Substitutions in a helical minibinder against a plant ADP-ribosylation factor

A histidine on one of the target's helices is the landmark of this site, since both helices of the binder meet it. Around it lie an arginine, a tyrosine and a nonpolar stretch of proline, leucine and isoleucine, with loops and strands extending the surface. The target is ADP-ribosylation factor from a flowering plant (Magnoliopsida), a small GTPase involved in membrane traffic.

Target sequence: MGLTFTKLFSRLFAKKEMRILMVGLDAAGKTTILYKLKLGEIVTTIPTIGFNVETVEYKNISFTVWDVGGQDKIRPLWRHYFQNTQGLIFVVDSNDRDRIIEARDELHRMLNEDELRDAVLLVFANKQDLPNAMNAAEITDKLGLHSLRQRHWYIQSTCATSGEGLYEGLDWLSSNIVSKMDLNT

Starting binder, 68 residues: SEKEALMRAKLRELEEYQLTELKKTMREVREQNPDISKEEFMEIRLETMRSLMKNATMMYRQFLFDLQ

Structure prediction before any mutation:
């Protein structure tokens, strides 16, 4: 079991240098997911301005993770993390009805960036183990995913603490990155 | 050799990319946040430099892969 996720990403190893971003509001479960991948050492920067970035390097792939929302002062630098990004993972707390609209707004603002036009979108509807969590269909509606134009997207229900759903979502992601790269180059 | 010349030219290109994008980004930060403190501005500058160095490293690795 210890190399299960690295096998999924092996289909990407002979391809170009790439980044996979994982973003979402704070407390959505992004760090837990990153640790579950067991791809290597997680390097964290914690600057004074509150922009926490976690990175794991594995072969030709850089996984980069941060919280969306918060201070606007750092948004101009976000586009530099969008360079060479082939996959975008958006993690949402399925039990956080109070902030689902904020999450929607952050997702769509990010998808409007020119540098991300080629990235495939995976949404993790996390914390599905909680009894009152929104299901995937409700989250699809609230995030406005059906309104996305010319974007390949997928939503996967997950429980990051158990690992449930992560393999299925990442299998979709890696397959769609490969398919898009093969068709376009 | 010709490959060595291409490699040196690429490194110069990536250095220019980093300097140009740093200047552009910090101008945007100031314009969008005219009351930004000196401490916040310098911290954003440091993070911008780190991200641009990472991008340049990825670009150089890709260049070397393609050169083979």
């Amino acid at each position: 079991m210890g190399l299960t996720f690295t096998k999924l990403f092996s289909r990407l190893f002979a391809k170009k240098e790439m980044r996979i971003l994982m973003v979402g509001l704070d407390a959505a479960g992004k760090t837990t997911i990153l640790y579950k991948l067991k791809l290597g050492e997680i390097v964290t920067t914690i600057p004074t301005i509150g922009f926490n970035v976690e990175t794991v390097e594995y072969k030709n792939i850089s996984f980069t993770v941060w919280d969306v929302g918060g201070q606007d002062k750092i948004r101009p630098l976000w586009r530099h993390y969008f360079q060479n990004t082939q996959g975008l993972i958006f993690v949402v707390d399925s039990n956080d009805r109070d902030r689902i609209i904020e999450a929607r707004d952050e997702l769509h603002r990010m998808l409007n960036e020119d540098e991300l036009r080629d990235a495939v979108l995976l949404v993790f509807a996390n914390k599905q183990d909680l009894p009152n969590a929104m299901n995937a269909a409700e989250i699809t509606d609230k995030l406005g995913l059906h309104s996305l134009r010319q974007r390949h997207w997928y939503i996967q229900s997950t429980c990051a603490t158990s690992g449930e759903g992560l393999y299925e979502g990442l299998d979709w992601l890696s397959s769609n990155i490969v398919s898009k790269m093969d068709l376009n180059t | 050799s010709e490959k060595e010349a291409l490699m040196r030219a690429k490194l110069r290109e990536l250095e220019e990319y980093q300097l140009t994008e740093l200047k552009k980004t910090m101008r945007e930060v100031r314009e969008q946040n005219p009351d930004i403190s000196k401490e916040e501005f310098m911290e954003i500058r440091l993070e911008t430099m780190r991200s641009l160095m990472k991008n340049a490293t990825m670009m150089y690795r890709q260049f070397l892969f393609d050169l083979q």

All structures and effects described here come from computational prediction, and none has been measured. Each step makes one substitution in the binder and compares it with the baseline, the best design up to that point.

Step 1. F65H changes a residue near the end of the binder's second helix, where the phenylalanine only grazes the target's A14. Predicted affinity decreases. The variant cannot be placed on the target with confidence, so there are no new contacts to read. Histidine is smaller and more polar than phenylalanine, but so faint an original contact does not explain the loss. The baseline keeps F65.

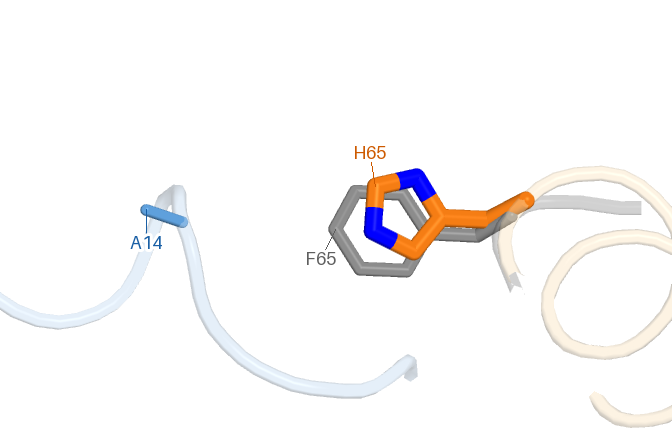
F65H near the target's A14, with the variant laid onto the earlier design's pose, the old side chain in gray, the new one in orange and target residues in blue. The close-ups each come from a single predicted structure, whose polar contacts are dashed; the discussion ignores those that don't recur across predictions.

Step 2. E21R reverses a charge on the first helix, where the glutamate rests against the landmark histidine, the target's H80. The substitution is computed to be unfavorable, and the model finds no reliable arrangement of the complex. Repulsion is a plausible cause: the target's R79 is nearby and already has the binder's K24 close to it, so an arginine would bring more positive charge to that spot. E21 stays.

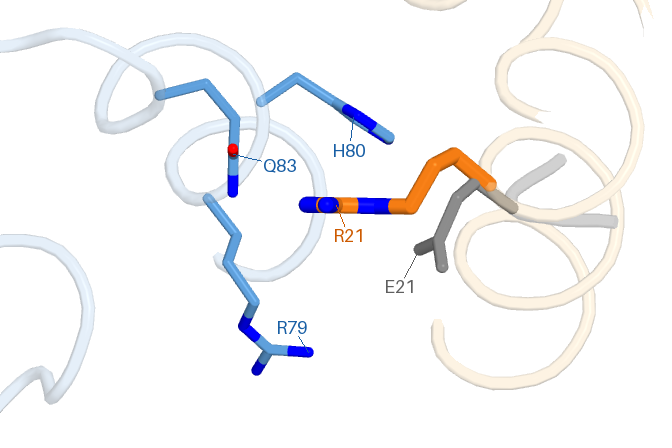
E21R with the target's R79, H80 and Q83.

Step 3. K54E acts on the second helix, at a lysine that forms a salt bridge with E57 on a strand of the target. Predicted affinity falls, and the binder's position becomes uncertain. A glutamate cannot make that bridge and would set one carboxylate against another, which probably accounts for the result. The lysine is retained.

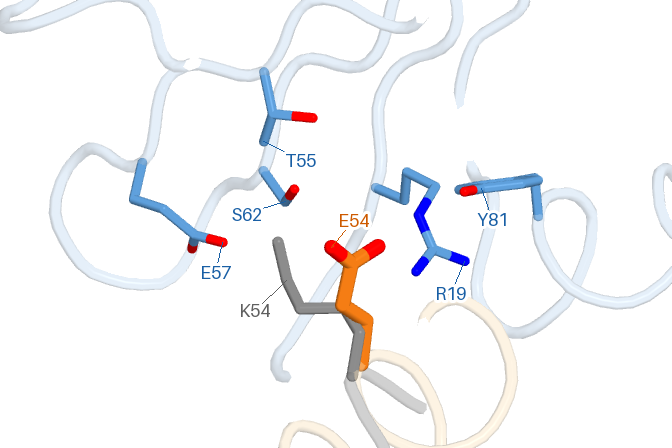
K54E laid onto the earlier design's pose, with the target's R19, T55, E57, S62 and Y81.

Step 4. E40V replaces a glutamate early in the second helix that lies against the target's I49 and K73 and pairs with the charge of K73. Predicted affinity is essentially unchanged. The valine still touches I49 but loses K73 altogether. Either this salt bridge contributes little, as is common for ion pairs exposed to water, or nonpolar contact with I49 makes up for it. With nothing gained, the baseline keeps E40.

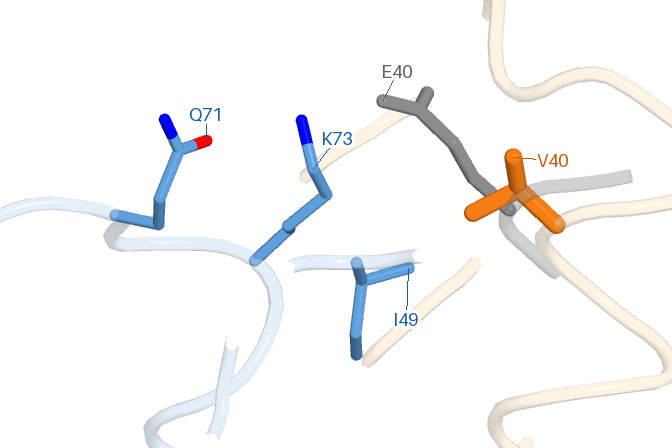
E40V with the target's I49, Q71 and K73.

Step 5. E47K reverses the charge of a glutamate in the middle of the second helix, whose side chain leans on the target's L77. The change is computed to be unfavorable, and no dependable bound structure emerges. The glutamate had no salt bridge to lose, so the explanation is less direct than in step 3. The target's surface here is largely nonpolar and may suit an ammonium group even less than a carboxylate. The substitution is dropped.

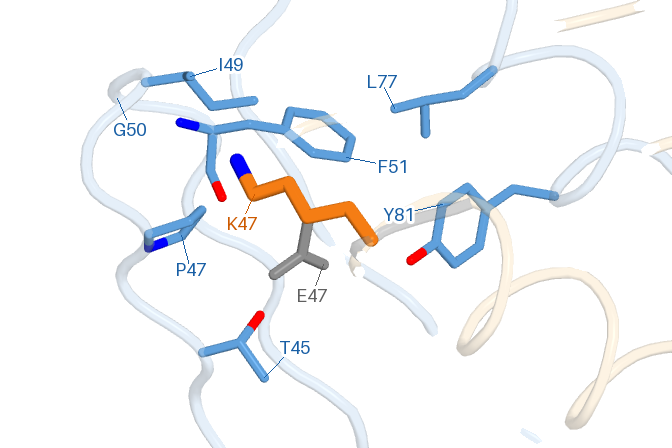
E47K laid onto the earlier design's pose, with the target's P47, I49, F51, L77 and Y81 among the surrounding residues.

Step 6. N55D turns an amide on the second helix into a carboxylate of nearly the same shape. The asparagine hydrogen-bonds to the target's R19 and to the backbone of H80, and it also touches Q83. Predicted affinity decreases, with the variant no longer confidently docked. Aspartate might seem a good partner for R19, but its side chain cannot donate a hydrogen bond. If the asparagine donates to the backbone carbonyl of H80, as seems likely, aspartate would leave two acceptors facing each other. N55 remains.

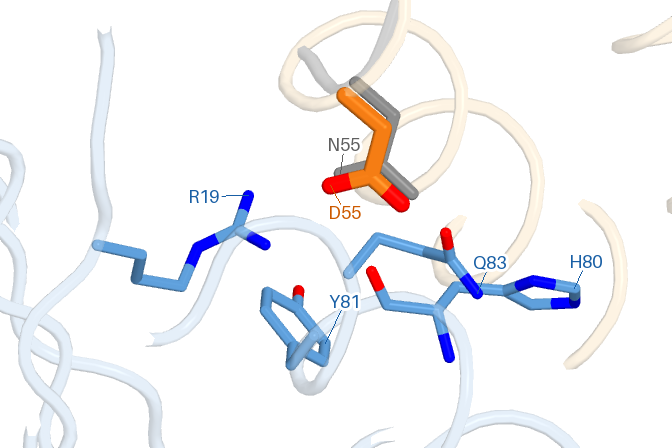
N55D laid onto the earlier design's pose, with the target's R19, H80, Y81 and Q83.

Step 7. F65M puts a flexible nonpolar chain in place of the binder's phenylalanine that brushes the target's A14. This is computed to be unfavorable, and the placement of the variant is unreliable. Since both histidine and methionine fall short, added polarity cannot be the whole explanation. The phenyl ring may matter to the binder's own structure, but its contact with the target offers no answer. F65 is kept.

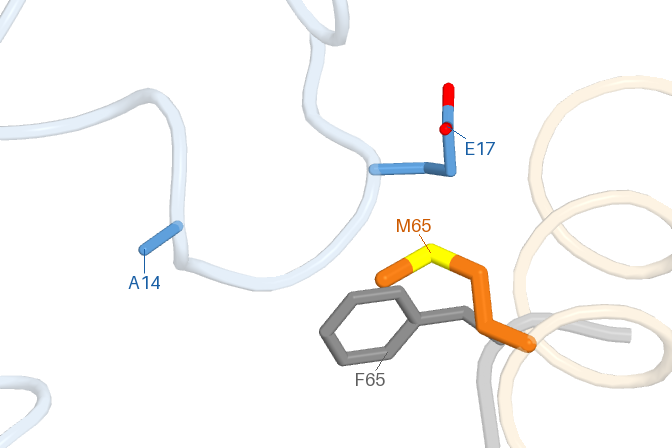
F65M laid onto the earlier design's pose, near the target's A14 and E17.

Step 8. E47L exchanges the binder's glutamate beside the target's L77 for a branched hydrocarbon side chain. Predicted affinity increases sharply. The leucine settles against P47 and I49 in a target loop instead of against L77. One helical turn away, the binder's E43 now touches the target's T48 and hydrogen-bonds to the backbone of T48 and I49. At the far end, the binder's Q62 loses some contact with the target's E17. Leucine probably covers the nonpolar loop residues without the cost of burying a charge, which also fits its advantage over lysine, and it may help seat the loop against E43. E47L enters the baseline.

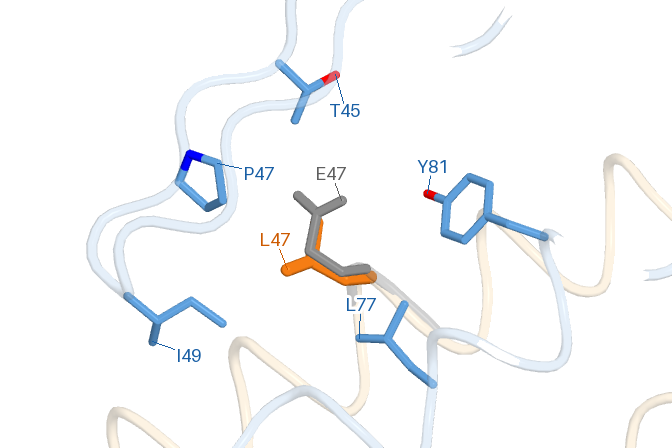
E47L with the target's T45, P47, I49, L77 and Y81.

Step 9. K54I, made on the baseline that now carries L47, replaces the lysine paired with the target's E57 by a nonpolar residue. The model computes this to be unfavorable. The isoleucine makes only glancing contact with the target's R19, and the salt bridge is gone. An extra hydrogen bond from the binder's E43 to the target's T48 does not make up the difference. Together with step 3, this suggests that the positive charge itself is useful, because removing it is costly even when no repulsion is introduced. K54 stays.

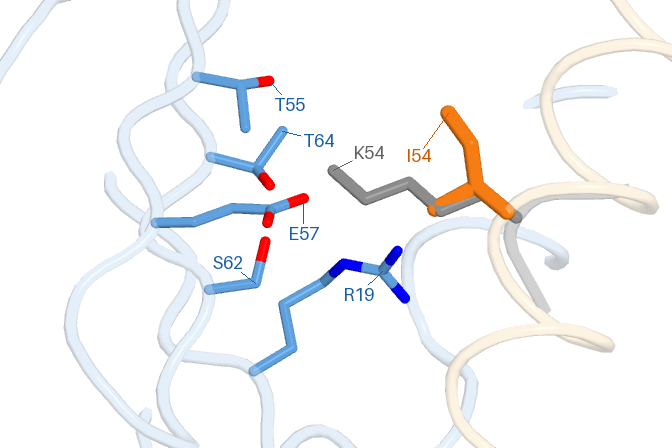
K54I with the target's R19, T55, E57, S62 and T64.

Step 10. L6A shortens a leucine near the start of the first helix that has no lasting contact with the target. The computed effect is neutral. Alanine makes no consistent contact either, and it suits a helix well, so the interface has little reason to respond. The baseline keeps L6.

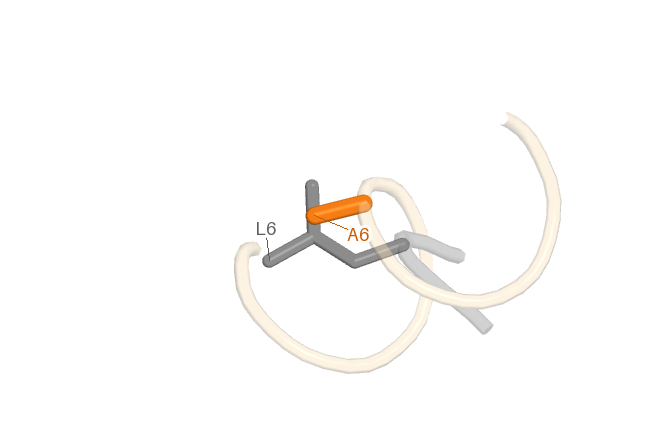
L6A, with no target residue close enough to be drawn.

Step 11. E43L replaces the second-helix glutamate that lies along the target's P47, T48 and I49 and hydrogen-bonds to the backbone of the last two. Predicted affinity decreases steeply. The leucine retains only the contact with I49. The damage also spreads, as the binder's L47 loses the target's I49 and the binder's T25 loses the target's L77. The exchange that helped at position 47 probably hurts here because this glutamate has a specific job: its carboxylate can accept hydrogen bonds from the loop's backbone amides, which leucine cannot do. E43 is retained.

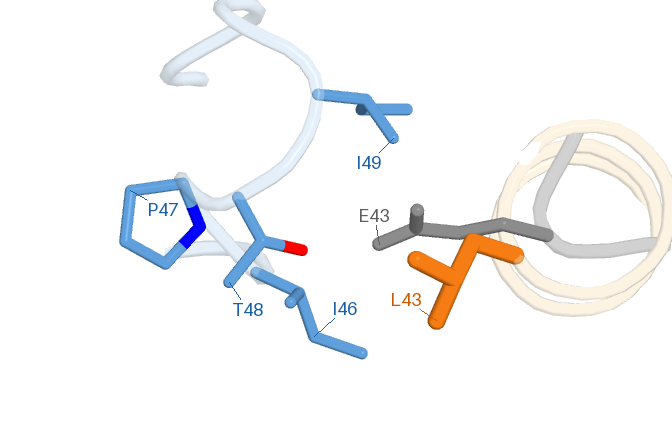
E43L with the target's I46, P47, T48 and I49.

Step 12. M58L alters a second-helix methionine that stretches across the target's E17, M18 and R19. The substitution is computed to be unfavorable. Leucine reaches only E17. Both side chains are nonpolar and similar in volume, so shape is the likely difference: the longer, unbranched methionine can follow a stretch of surface that leucine cannot. The baseline keeps M58.

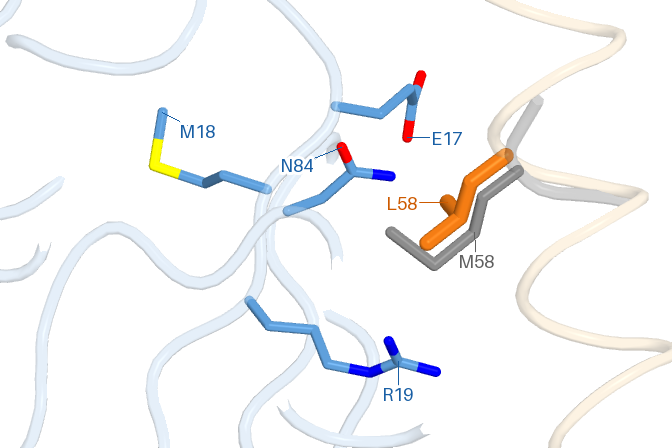
M58L with the target's E17, M18, R19 and N84.

Step 13. V29A trims a valine late in the first helix that sits against the target's P76. A large decrease in predicted affinity follows. Alanine hardly reaches the proline, and a new contact between the binder's L47 and the target's L77 does not compensate. The valine's methyl groups probably provide a close fit to the proline ring, and removing them leaves a gap. V29 remains.

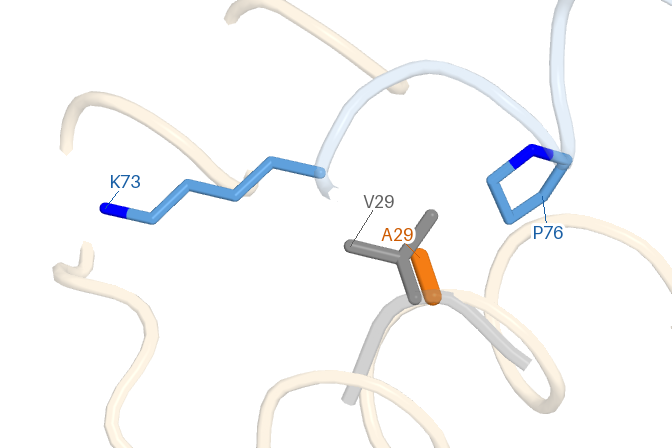
V29A with the target's K73 and P76.

Step 14. S51I enlarges a small polar residue on the second helix that touches the target's Y81. Predicted affinity increases. The isoleucine contacts H80 as well as Y81, although the binder's M58 loses touch with the target's R19. A larger nonpolar side chain probably fills the space beside the two aromatic residues better than serine does. S51I joins E47L in the baseline.

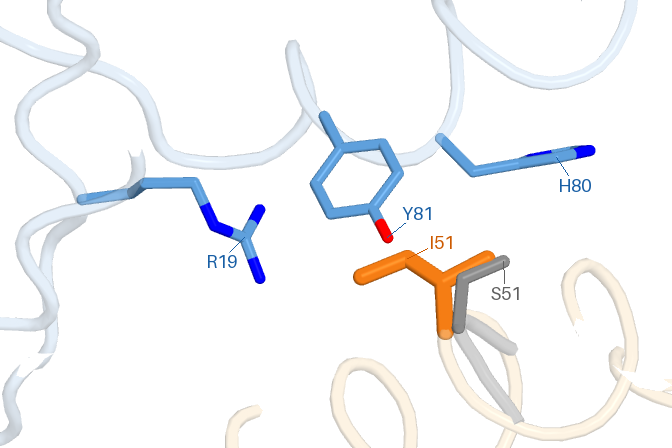
S51I with the target's R19, H80 and Y81.

Step 15. I51V removes one carbon from the newly placed isoleucine, which lies against the target's H80 and Y81. Predicted affinity holds about level. Valine keeps both partners, suggesting that a branched nonpolar side chain is sufficient and the extra carbon adds little. The baseline stays with I51.

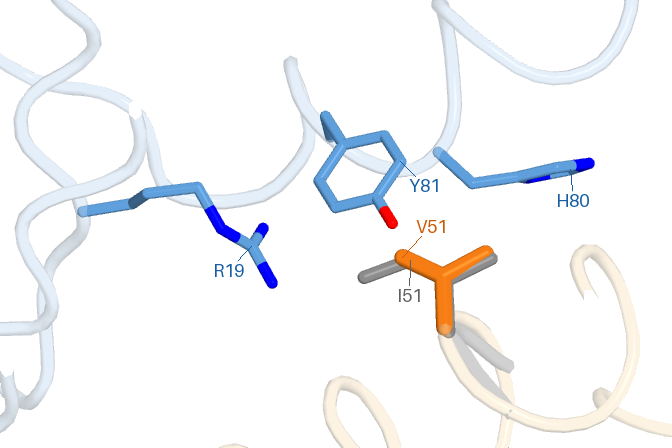
I51V with the target's R19, H80 and Y81.

Step 16. I51T puts a branched side chain with a hydroxyl in place of the same isoleucine, against the target's H80 and Y81. This is computed to be unfavorable. Threonine keeps both partners, reaches the target's L77 and hydrogen-bonds to Y81. Meanwhile the binder's T48 gains contact with L77 and the binder's T25 loses it. Threonine is nearly the same shape as valine, so polarity is the likely problem: the new hydrogen bond may not repay the cost of taking the hydroxyl out of water. That reading also fits serine's weaker showing. I51 is kept.

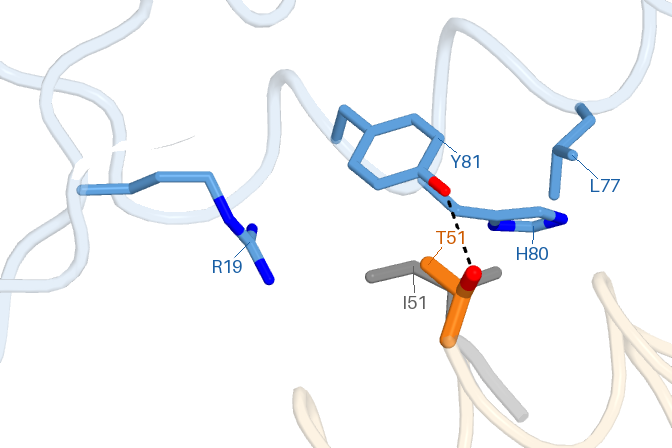
I51T with the target's R19, L77, H80 and Y81.

The best design overall is E47L/S51I, with a confidently modelled interface and a predicted affinity far above that of the start.

Final binder: SEKEALMRAKLRELEEYQLTELKKTMREVREQNPDISKEEFMEIRLLTMRILMKNATMMYRQFLFDLQ

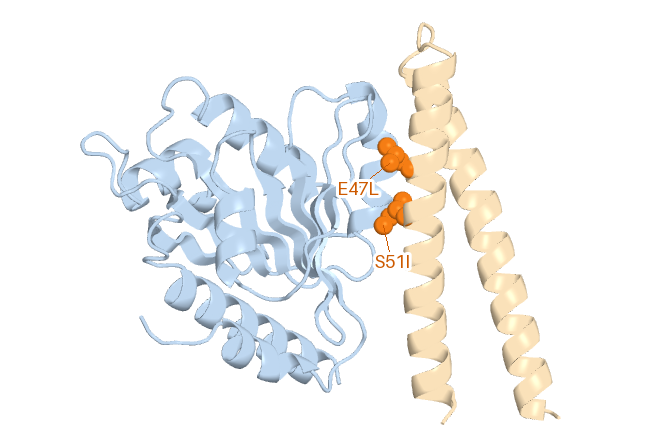
The whole final complex, with the target in pale blue, the binder in pale orange and the side chains changed by E47L/S51I as orange spheres.

For this target, the predictions favor nonpolar side chains at the center of the interface. These are leucine at binder position 47 against the target's P47 and I49, isoleucine or valine at 51 against H80 and Y81, and valine at 29 against P76. At 58, methionine is preferred to leucine along the target's E17 and M18.

Around that center, the predictions favor polar residues with specific partners. The binder's E43 bonds to the backbone of the target's T48 and I49, its K54 pairs with E57 and also bonds to S62 in the final model, and its N55 links R19 with the backbone of H80. The binder's E21 touches H80 and, in the final model, forms a salt bridge with R79. Positions 6 and 40 tolerate the substitutions tried, while F65 is worth keeping for reasons the contacts do not reveal.

The changes to avoid, by the same predictions, are a charge at binder position 47, a hydroxyl at 51, a smaller side chain at 29, a positive charge at 21 and a carboxylate at 54 or 55. Added hydrophobicity is computed to help where it covers nonpolar or aromatic target surface, and to hurt where it removes the backbone hydrogen bonds of E43 or the salt bridge of K54.